# Changing a nanobody against a bacterial SCP2 domain-containing protein

Target sequence: MASITHDLIEIAYKRFVEELPALEKLRLVARLELRGRGDVQVFRVSAPGPEISKGEPEDSRIEISVPRADFNDLADADLEHWHAAFEHGVVRVGGDPGVIRLLGGVIAKHEARTKLKKGR

Starting nanobody binder, numbered sequentially along the chain: QVQLVESGGGLVQAGGSLRLSCVVSGSISRPYIMGWYRQAPGKQRELVAAIIGRTKERYVDSVKGRFTISKDNAKKTVYLQMNSLKPEDTADYFCNLTDLRDLDRSVWGQGTQVTVSS

Predicted starting complex, target first:
């Protein structure tokens, strides 16, 4: 039986692919770090699939770090909530600069199409 | 406060069907895992079925193909449709909401008894 965390990662992946189908074509491998109280869990998440395994990946091109409670809230949320969490520093993204820029471009095009409103 | 009230249990012959209902009262402002558990006499409480997020369903192997979990958000109700019931399904059935931000925090109902006679 898969863990609840595994299920939440699958839900989040499915949400991202539904809104941003182009991301699955990039065939990315992500290092997902979930920061708990006193511990850190690390997962390898790869497209397509997803394929999910626990442990430190050696082949990831992007790194995503999120507090566990916030990840659990965001897993079934739309991209607007994820973007807000990134802008407020809750979701941290690192890794290959070229990959990060490419992802930023894909997300920016999506936001322009959806007329995402944000107060400044 | 969130409260859960189960109904729909009873006595049924093997091969029969029952539908359990769990009405959620109170305010739900954040995501929960909604599920059904059961506890037979002398046994530990076990998961039967759960809804994670909007659509992901989990079932214990022994009920796959026979039981279906569903929800009606307008009625704030979670259902368990139990078909092809067997005597080994006899148990107290409990509704549960588990807080996604803190998986150790959950709310339980009082339970509803299901008895399946052979």
């Amino acid at each position: 039986m898969a863990s609840i965390t595994h299920d939440l990662i699958e839900i989040a992946y499915k949400r991202f692919v539904e809104e941003l189908p182009a991301l699955e074509k990039l065939r990315l491998v992500a290092r997902l770090e979930l920061r708990g109280r006193g511990d850190v869990q690390v997962f390898r998440v790869s497209a397509p699939g997803p394929e999910i395994s626990k442990g430190e990946p050696e082949d990831s091109r992007i790194e995503i770090s999120v507090p566990r409670a916030d990840f659990n809230d965001l897993a079934d949320a739309d991209l607007e909530h994820w973007h807000a969490a990134f802008e407020h520093g809750v979701v941290r993204v690192g890794g290959d600069p070229g990959v990060i820029r490419l992802l930023g471009g894909v997300i920016a095009k999506h936001e322009a199409r959806t007329k995402l409103k944000k107060g400044r | 406060q969130v409260q859960l009230v189960e109904s729909g249990g009873g006595l049924v012959q093997a091969g029969g069907s029952l539908r359990l209902s769990c009405v959620v009262s109170g305010s739900i402002s954040r995501p929960y895992i909604m599920g059904w558990y059961r506890q037979a006499p002398g046994k530990q409480r076990e998961l039967v079925a759960a809804i994670i997020g909007r659509t992901k369903e989990r079932y214990v192997d022994s009920v796959k193909g026979r039981f279906t979990i569903s929800k009606d958000n307008a009625k704030k109700t979670v259902y368990l449709q139990m078909n092809s019931l067997k005597p080994e399904d006899t148990a107290d059935y409990f509704c549960n909401l588990t807080d996604l931000r803190d998986l150790d925090r959950s709310v339980w109902g009082q339970g509803t008894q299901v008895t399946v006679s052979s």

All structures and binding outcomes here are computer predictions, not laboratory measurements.

## Design 1: R101K

Q: Does predicted binding get better or worse with R101K in the binder's CDR3 loop?

A: Worse, most likely. Lysine keeps arginine's positive charge but offers fewer hydrogen bonds. Neither design has a reliable placement on the target, so contacts cannot explain the drop. The start remains the running best.

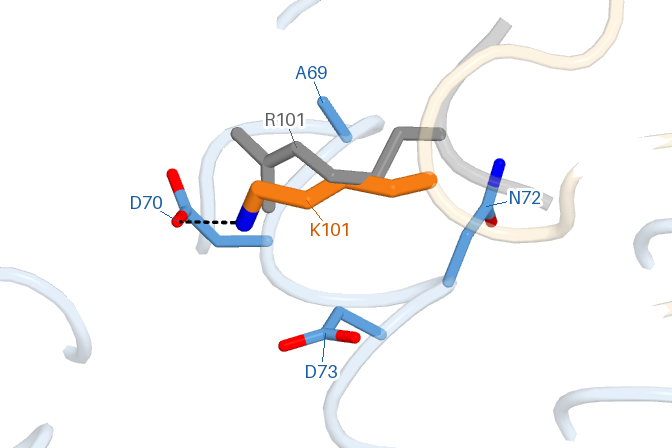
R101K near target A69, D70, N72 and D73, with the old side chain gray, the new one orange and target residues blue. These views use one predicted model apiece and draw its polar contacts as dashes; the description keeps to bonds found in a majority of the models.

## Design 2: I52D

Q: Does I52D, in CDR2, make the binder bind better?

A: No, it is predicted to bind worse. A hydrophobic side chain becomes acidic, but with both poses uncertain, no particular contact can be blamed. I52 stays.

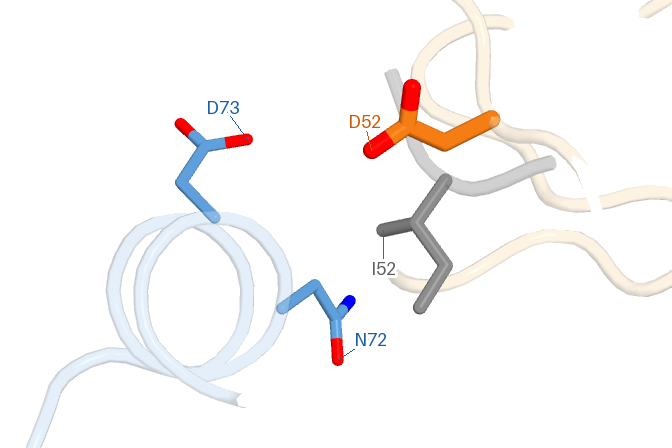
I52D near target N72 and D73, with the earlier binder laid onto the variant's pose.

## Design 3: L100F

Q: After L100F in CDR3, does the binder bind more or less avidly?

A: Less avidly, the prediction suggests. Phenylalanine is larger and stiffer than leucine, but neither design docks convincingly enough to show why that matters. L100 stays.

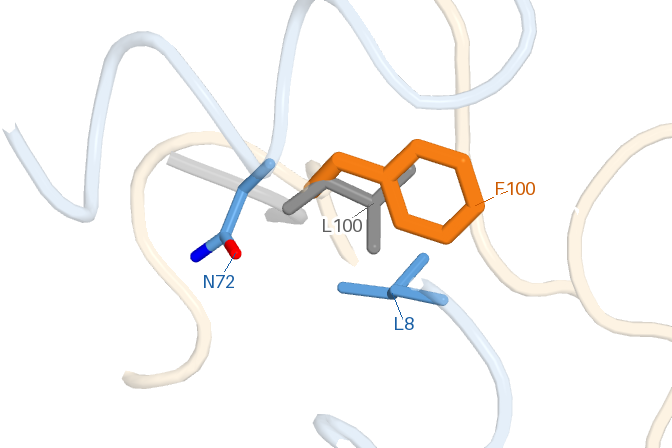
L100F near target L8 and N72.

## Design 4: L103R

Q: Is binding expected to get better or worse with L103R in CDR3?

A: Worse, most likely. A long, charged side chain replaces a hydrophobic one. The pose is still unresolved, leaving the cause open, and the start remains the running best.

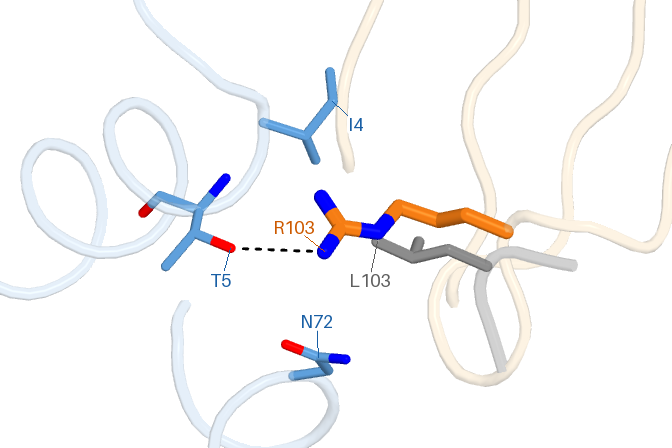
L103R near target I4, T5 and N72.

## Design 5: T55D

Q: Does T55D, in CDR2, improve binding?

A: Yes, predicted binding goes up, and the binder now has a credible pose. Its D55 only grazes target K14. Attraction between their opposite charges may help, though so faint a contact explains little by itself. T55D enters the running best.

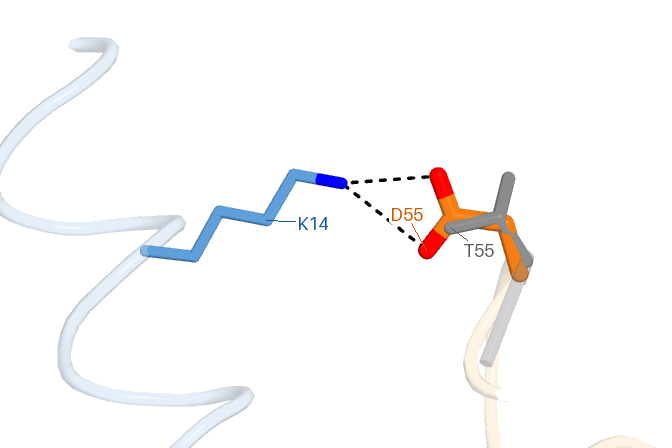
T55D near target K14.

## Design 6: R54N

Q: After R54N in CDR2, is the binder more or less avid?

A: Far less avid, according to the prediction. Binder R54 packs against target D76 and forms a salt bridge and backbone-involving hydrogen bonds with it, despite the like charge of target R15 nearby. Short, neutral asparagine cannot make that salt bridge, which may be why the pose becomes unreliable. R54 stays.

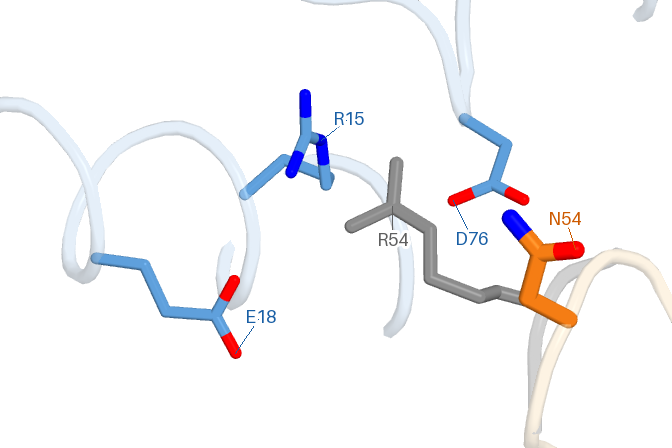
R54N near target R15, E18 and D76, with the variant laid onto the earlier design's pose.

## Design 7: I52L

Q: Does predicted binding get better or worse with I52L in CDR2?

A: Most likely neither. Binder I52 rests against target D7 and I11, while leucine keeps only D7. A similar hydrophobic side chain seems tolerable here, but it brings no gain, so I52 stays.

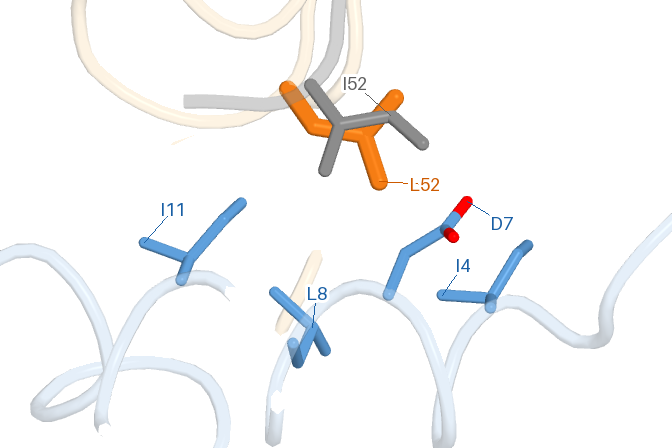
I52L among target I4, D7, L8 and I11.

## Design 8: R54I

Q: Does R54I make the binder bind better?

A: No, it is predicted to bind far worse, with no dependable pose. Isoleucine has neither the charge nor the side-chain hydrogen bond donors that arginine offers target D76, and hydrophobic bulk appears to be no substitute. R54 stays.

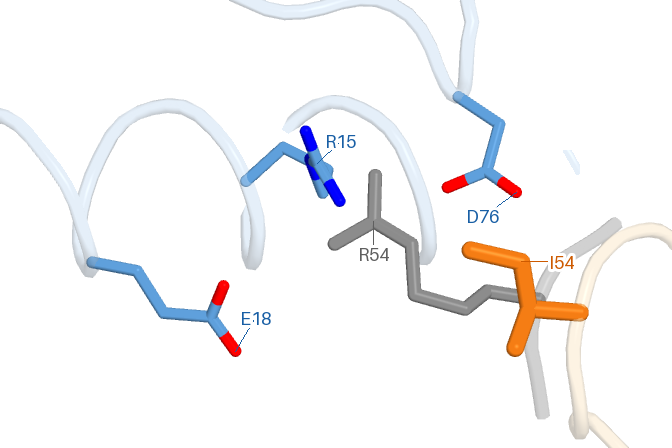
R54I near target R15, E18 and D76.

## Design 9: R54K

Q: After R54K, does the binder bind more or less avidly?

A: Less avidly in the prediction, and the pose again turns uncertain. The drop is smaller than with asparagine or isoleucine, suggesting that positive charge helps. Arginine's broad guanidinium group probably engages target D76 in ways lysine cannot, and R54 is kept.

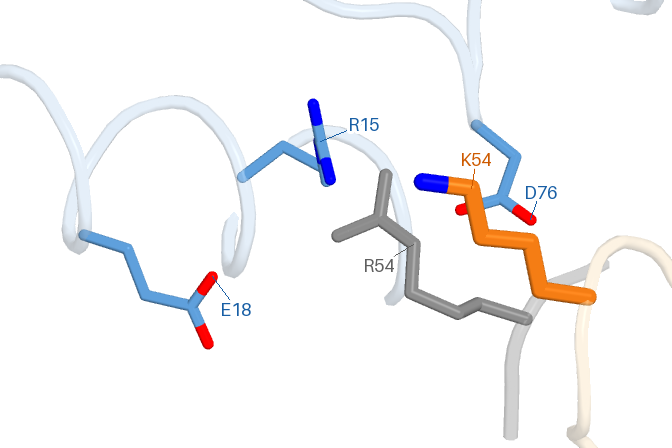
R54K near target R15, E18 and D76.

## Design 10: G53N

Q: Is binding expected to get better or worse with G53N in CDR2?

A: Far worse, most likely. Binder G53 merely brushes target D76, yet the variant has no trustworthy pose. A side chain may crowd this spot or disturb a loop shape that positions neighboring R54. G53 stays.

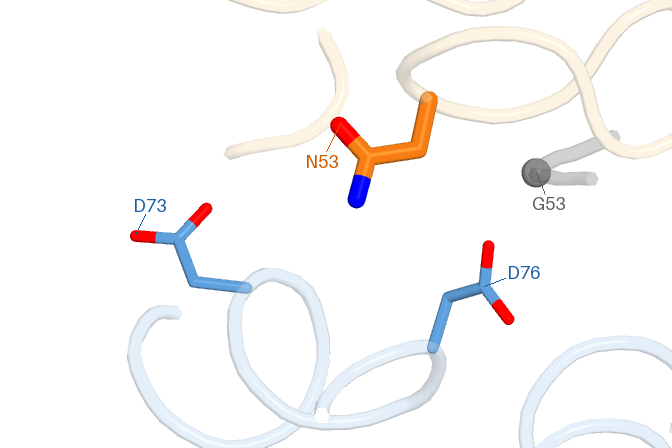
G53N near target D73 and D76.

## Design 11: D55L

Q: Does D55L improve binding?

A: No, predicted binding is far worse, and the binder no longer docks convincingly. Aspartate now outperforms both threonine and leucine here, consistent with a useful negative charge near target K14, although an effect on loop shape is also possible. D55 stays.

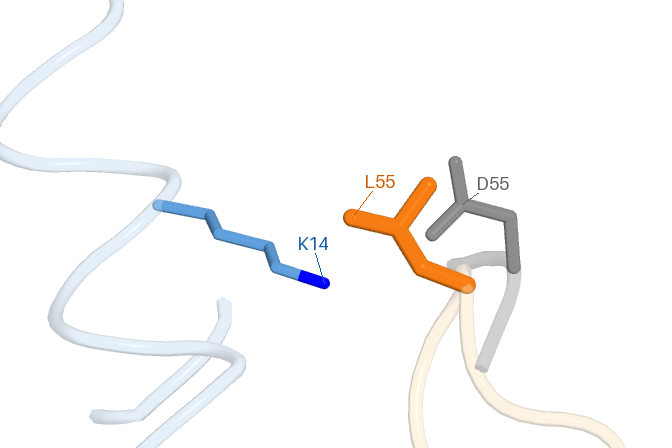
D55L near target K14.

## Design 12: R58F

Q: After R58F in CDR2, is the binder more or less avid?

A: Less avid, the prediction suggests. Binder R58 forms a salt bridge with target D7 and a hydrogen bond to the backbone of target A2. Phenylalanine's ring can do neither, plausibly explaining why the pose becomes uncertain. The running best keeps R58.

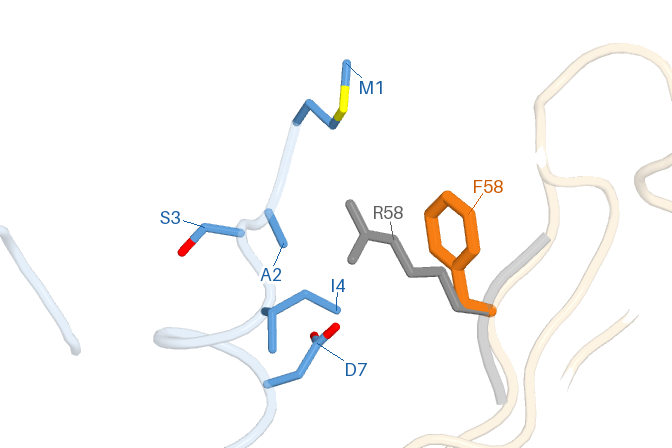
R58F near target A2 and D7, with the variant laid onto the earlier design's pose.

## Design 13: K56W

Q: Does predicted binding get better or worse with K56W in CDR2?

A: Far better, most likely. Binder K56 lies against target D7 and I11 and forms a salt bridge with E10. Tryptophan gives up that bridge but packs against all three and hydrogen bonds to D7. Its broad ring seems to cover this helix face well enough to outweigh the lost charge pair. K56W joins T55D in the running best.

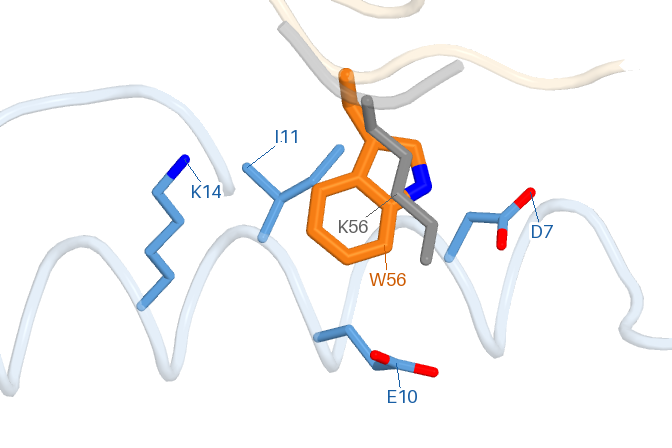
K56W beside target D7, E10, I11 and K14.

## Design 14: L100F

Q: With D55 and W56 in place, does L100F make the binder bind better?

A: No, it is predicted to bind worse. Both versions of this CDR3 residue touch target L8 and hydrogen bond through their backbone to target N72. Phenylalanine adds packing against N72, so the contacts do not account for the loss. L100 stays.

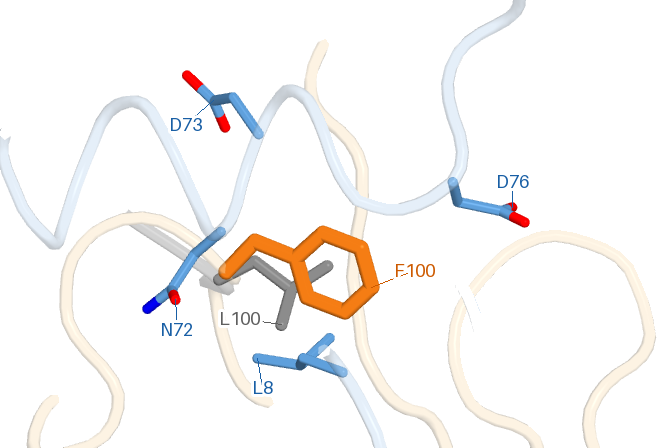
L100F near target L8, N72, D73 and D76.

## Design 15: R58N

Q: After R58N, does the binder bind more or less avidly?

A: Less avidly, by prediction. Asparagine touches target M1 and hydrogen bonds to D7, while binder I52 gains contact with target I4. However, the salt bridge to D7 and the bond to A2's backbone disappear. As with phenylalanine, the missing charge is a likely cost, and the change is dropped.

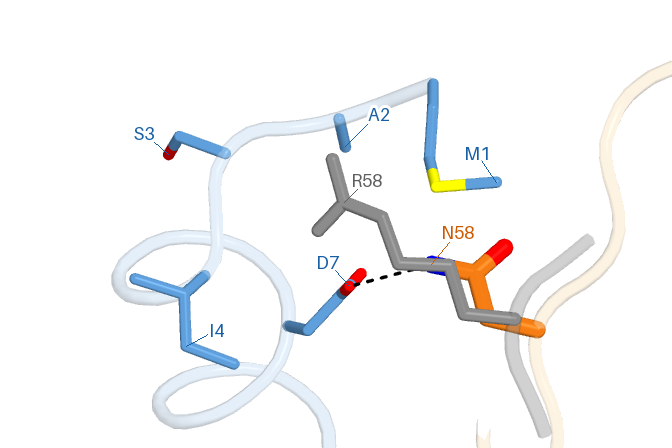
R58N near target M1, A2 and D7.

## Design 16: P31R

Q: Is binding expected to get better or worse with P31R in CDR1?

A: Better, most likely. Proline scarcely reaches target D73, whereas arginine hydrogen bonds to its backbone and brings positive charge to an acidic patch. Elsewhere, binder I52 picks up the contact with target L8 that binder L100 loses, and binder R101 gains a hydrogen bond to target A69's backbone. The benefit may therefore be spread across the interface. P31R joins the running best.

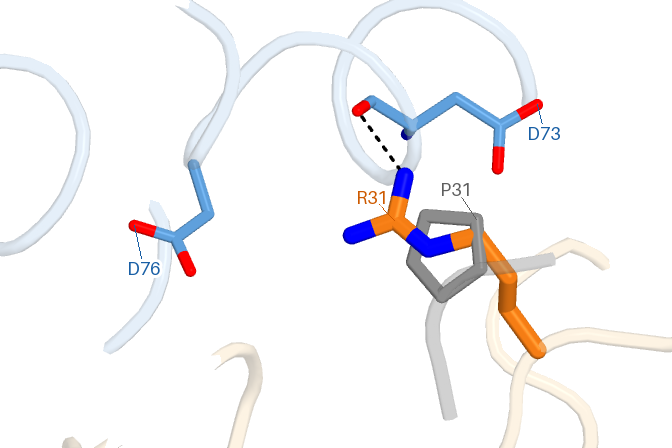
P31R near target D73 and D76.

## Design 17: I33D

Q: Does I33D, in CDR1, improve binding?

A: No, it is predicted to bind far worse. Either side chain only skims target I4, but the surroundings shift. Binder I52 trades target L8 for I4, binder L103 loses target I4, and binder R31 loses its bond to target D73's backbone. A charge beside this hydrophobic patch may unsettle the neighboring loops. I33 stays.

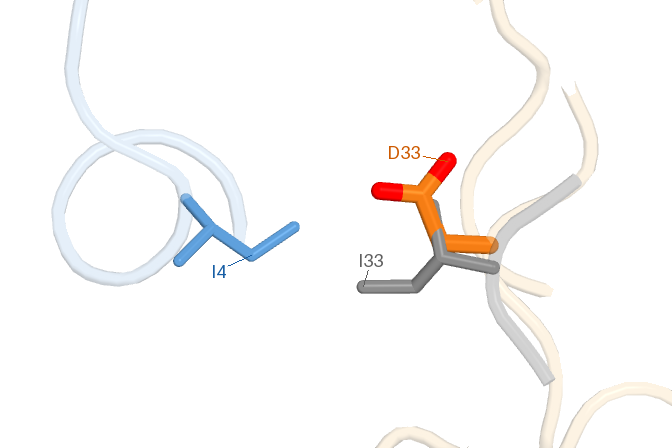
I33D near target I4.

## Design 18: R58K

Q: After R58K, is the binder more or less avid?

A: More avid, the prediction suggests. Lysine gives up arginine's packing against target A2 and its bonds to the A2 and S3 backbone. It keeps the D7 salt bridge and lies against I4 and D7, while binder W56 regains a hydrogen bond to D7 that had lapsed. Unlike phenylalanine and asparagine, lysine preserves the charge, and its slimmer tip may fit better than arginine's. R58K joins the running best.

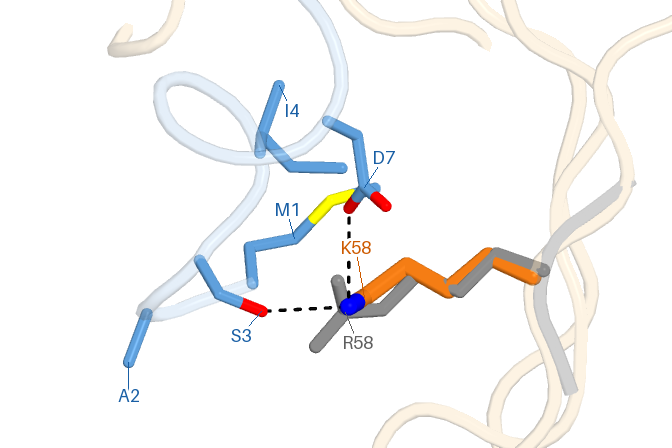
R58K near target A2, S3, I4 and D7.

## The overall best design

The best design carries P31R, T55D, K56W and R58K. It has a confidently modelled interface and is predicted to bind far better than the start.

Final sequence: QVQLVESGGGLVQAGGSLRLSCVVSGSISRRYIMGWYRQAPGKQRELVAAIIGRDWEKYVDSVKGRFTISKDNAKKTVYLQMNSLKPEDTADYFCNLTDLRDLDRSVWGQGTQVTVSS

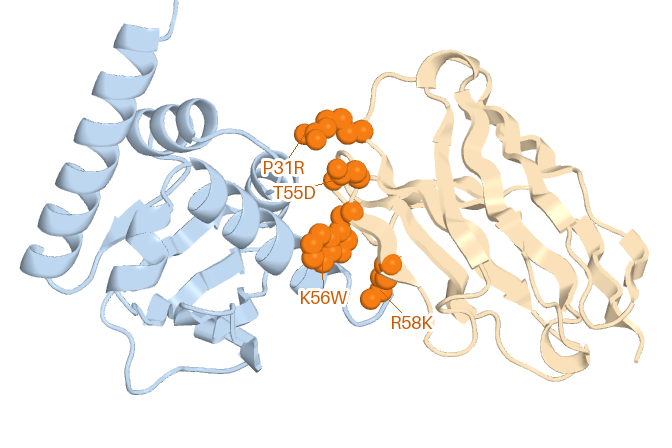
The whole final complex, with the target pale blue, the binder pale orange and side chains that differ from the start as orange spheres.

## What this target wants

On the target's first helix, the predictions favor hydrophobic coverage combined with polar partners for D7. Binder W56 spans target D7, E10 and I11, and binder K58 pairs with D7. Binder I52 packs against target I4, D7, L8 and I11, with leucine an acceptable substitute when tried. Binder L103 touches target I4, and framework L47 touches target M1.

At the target's acidic patch, the predictions favor arginines. Binder R54 holds target D76, R31 forms a salt bridge with D73, and R101 pairs with D70 and D73. Binder L100 adds packing and a backbone hydrogen bond to target N72.

The predictions also favor keeping binder I33, G53 and D55, although they make little direct contact. They argue against replacing R54, even with lysine, removing the positive charge at 58, putting aspartate at 33, or enlarging L100 to phenylalanine.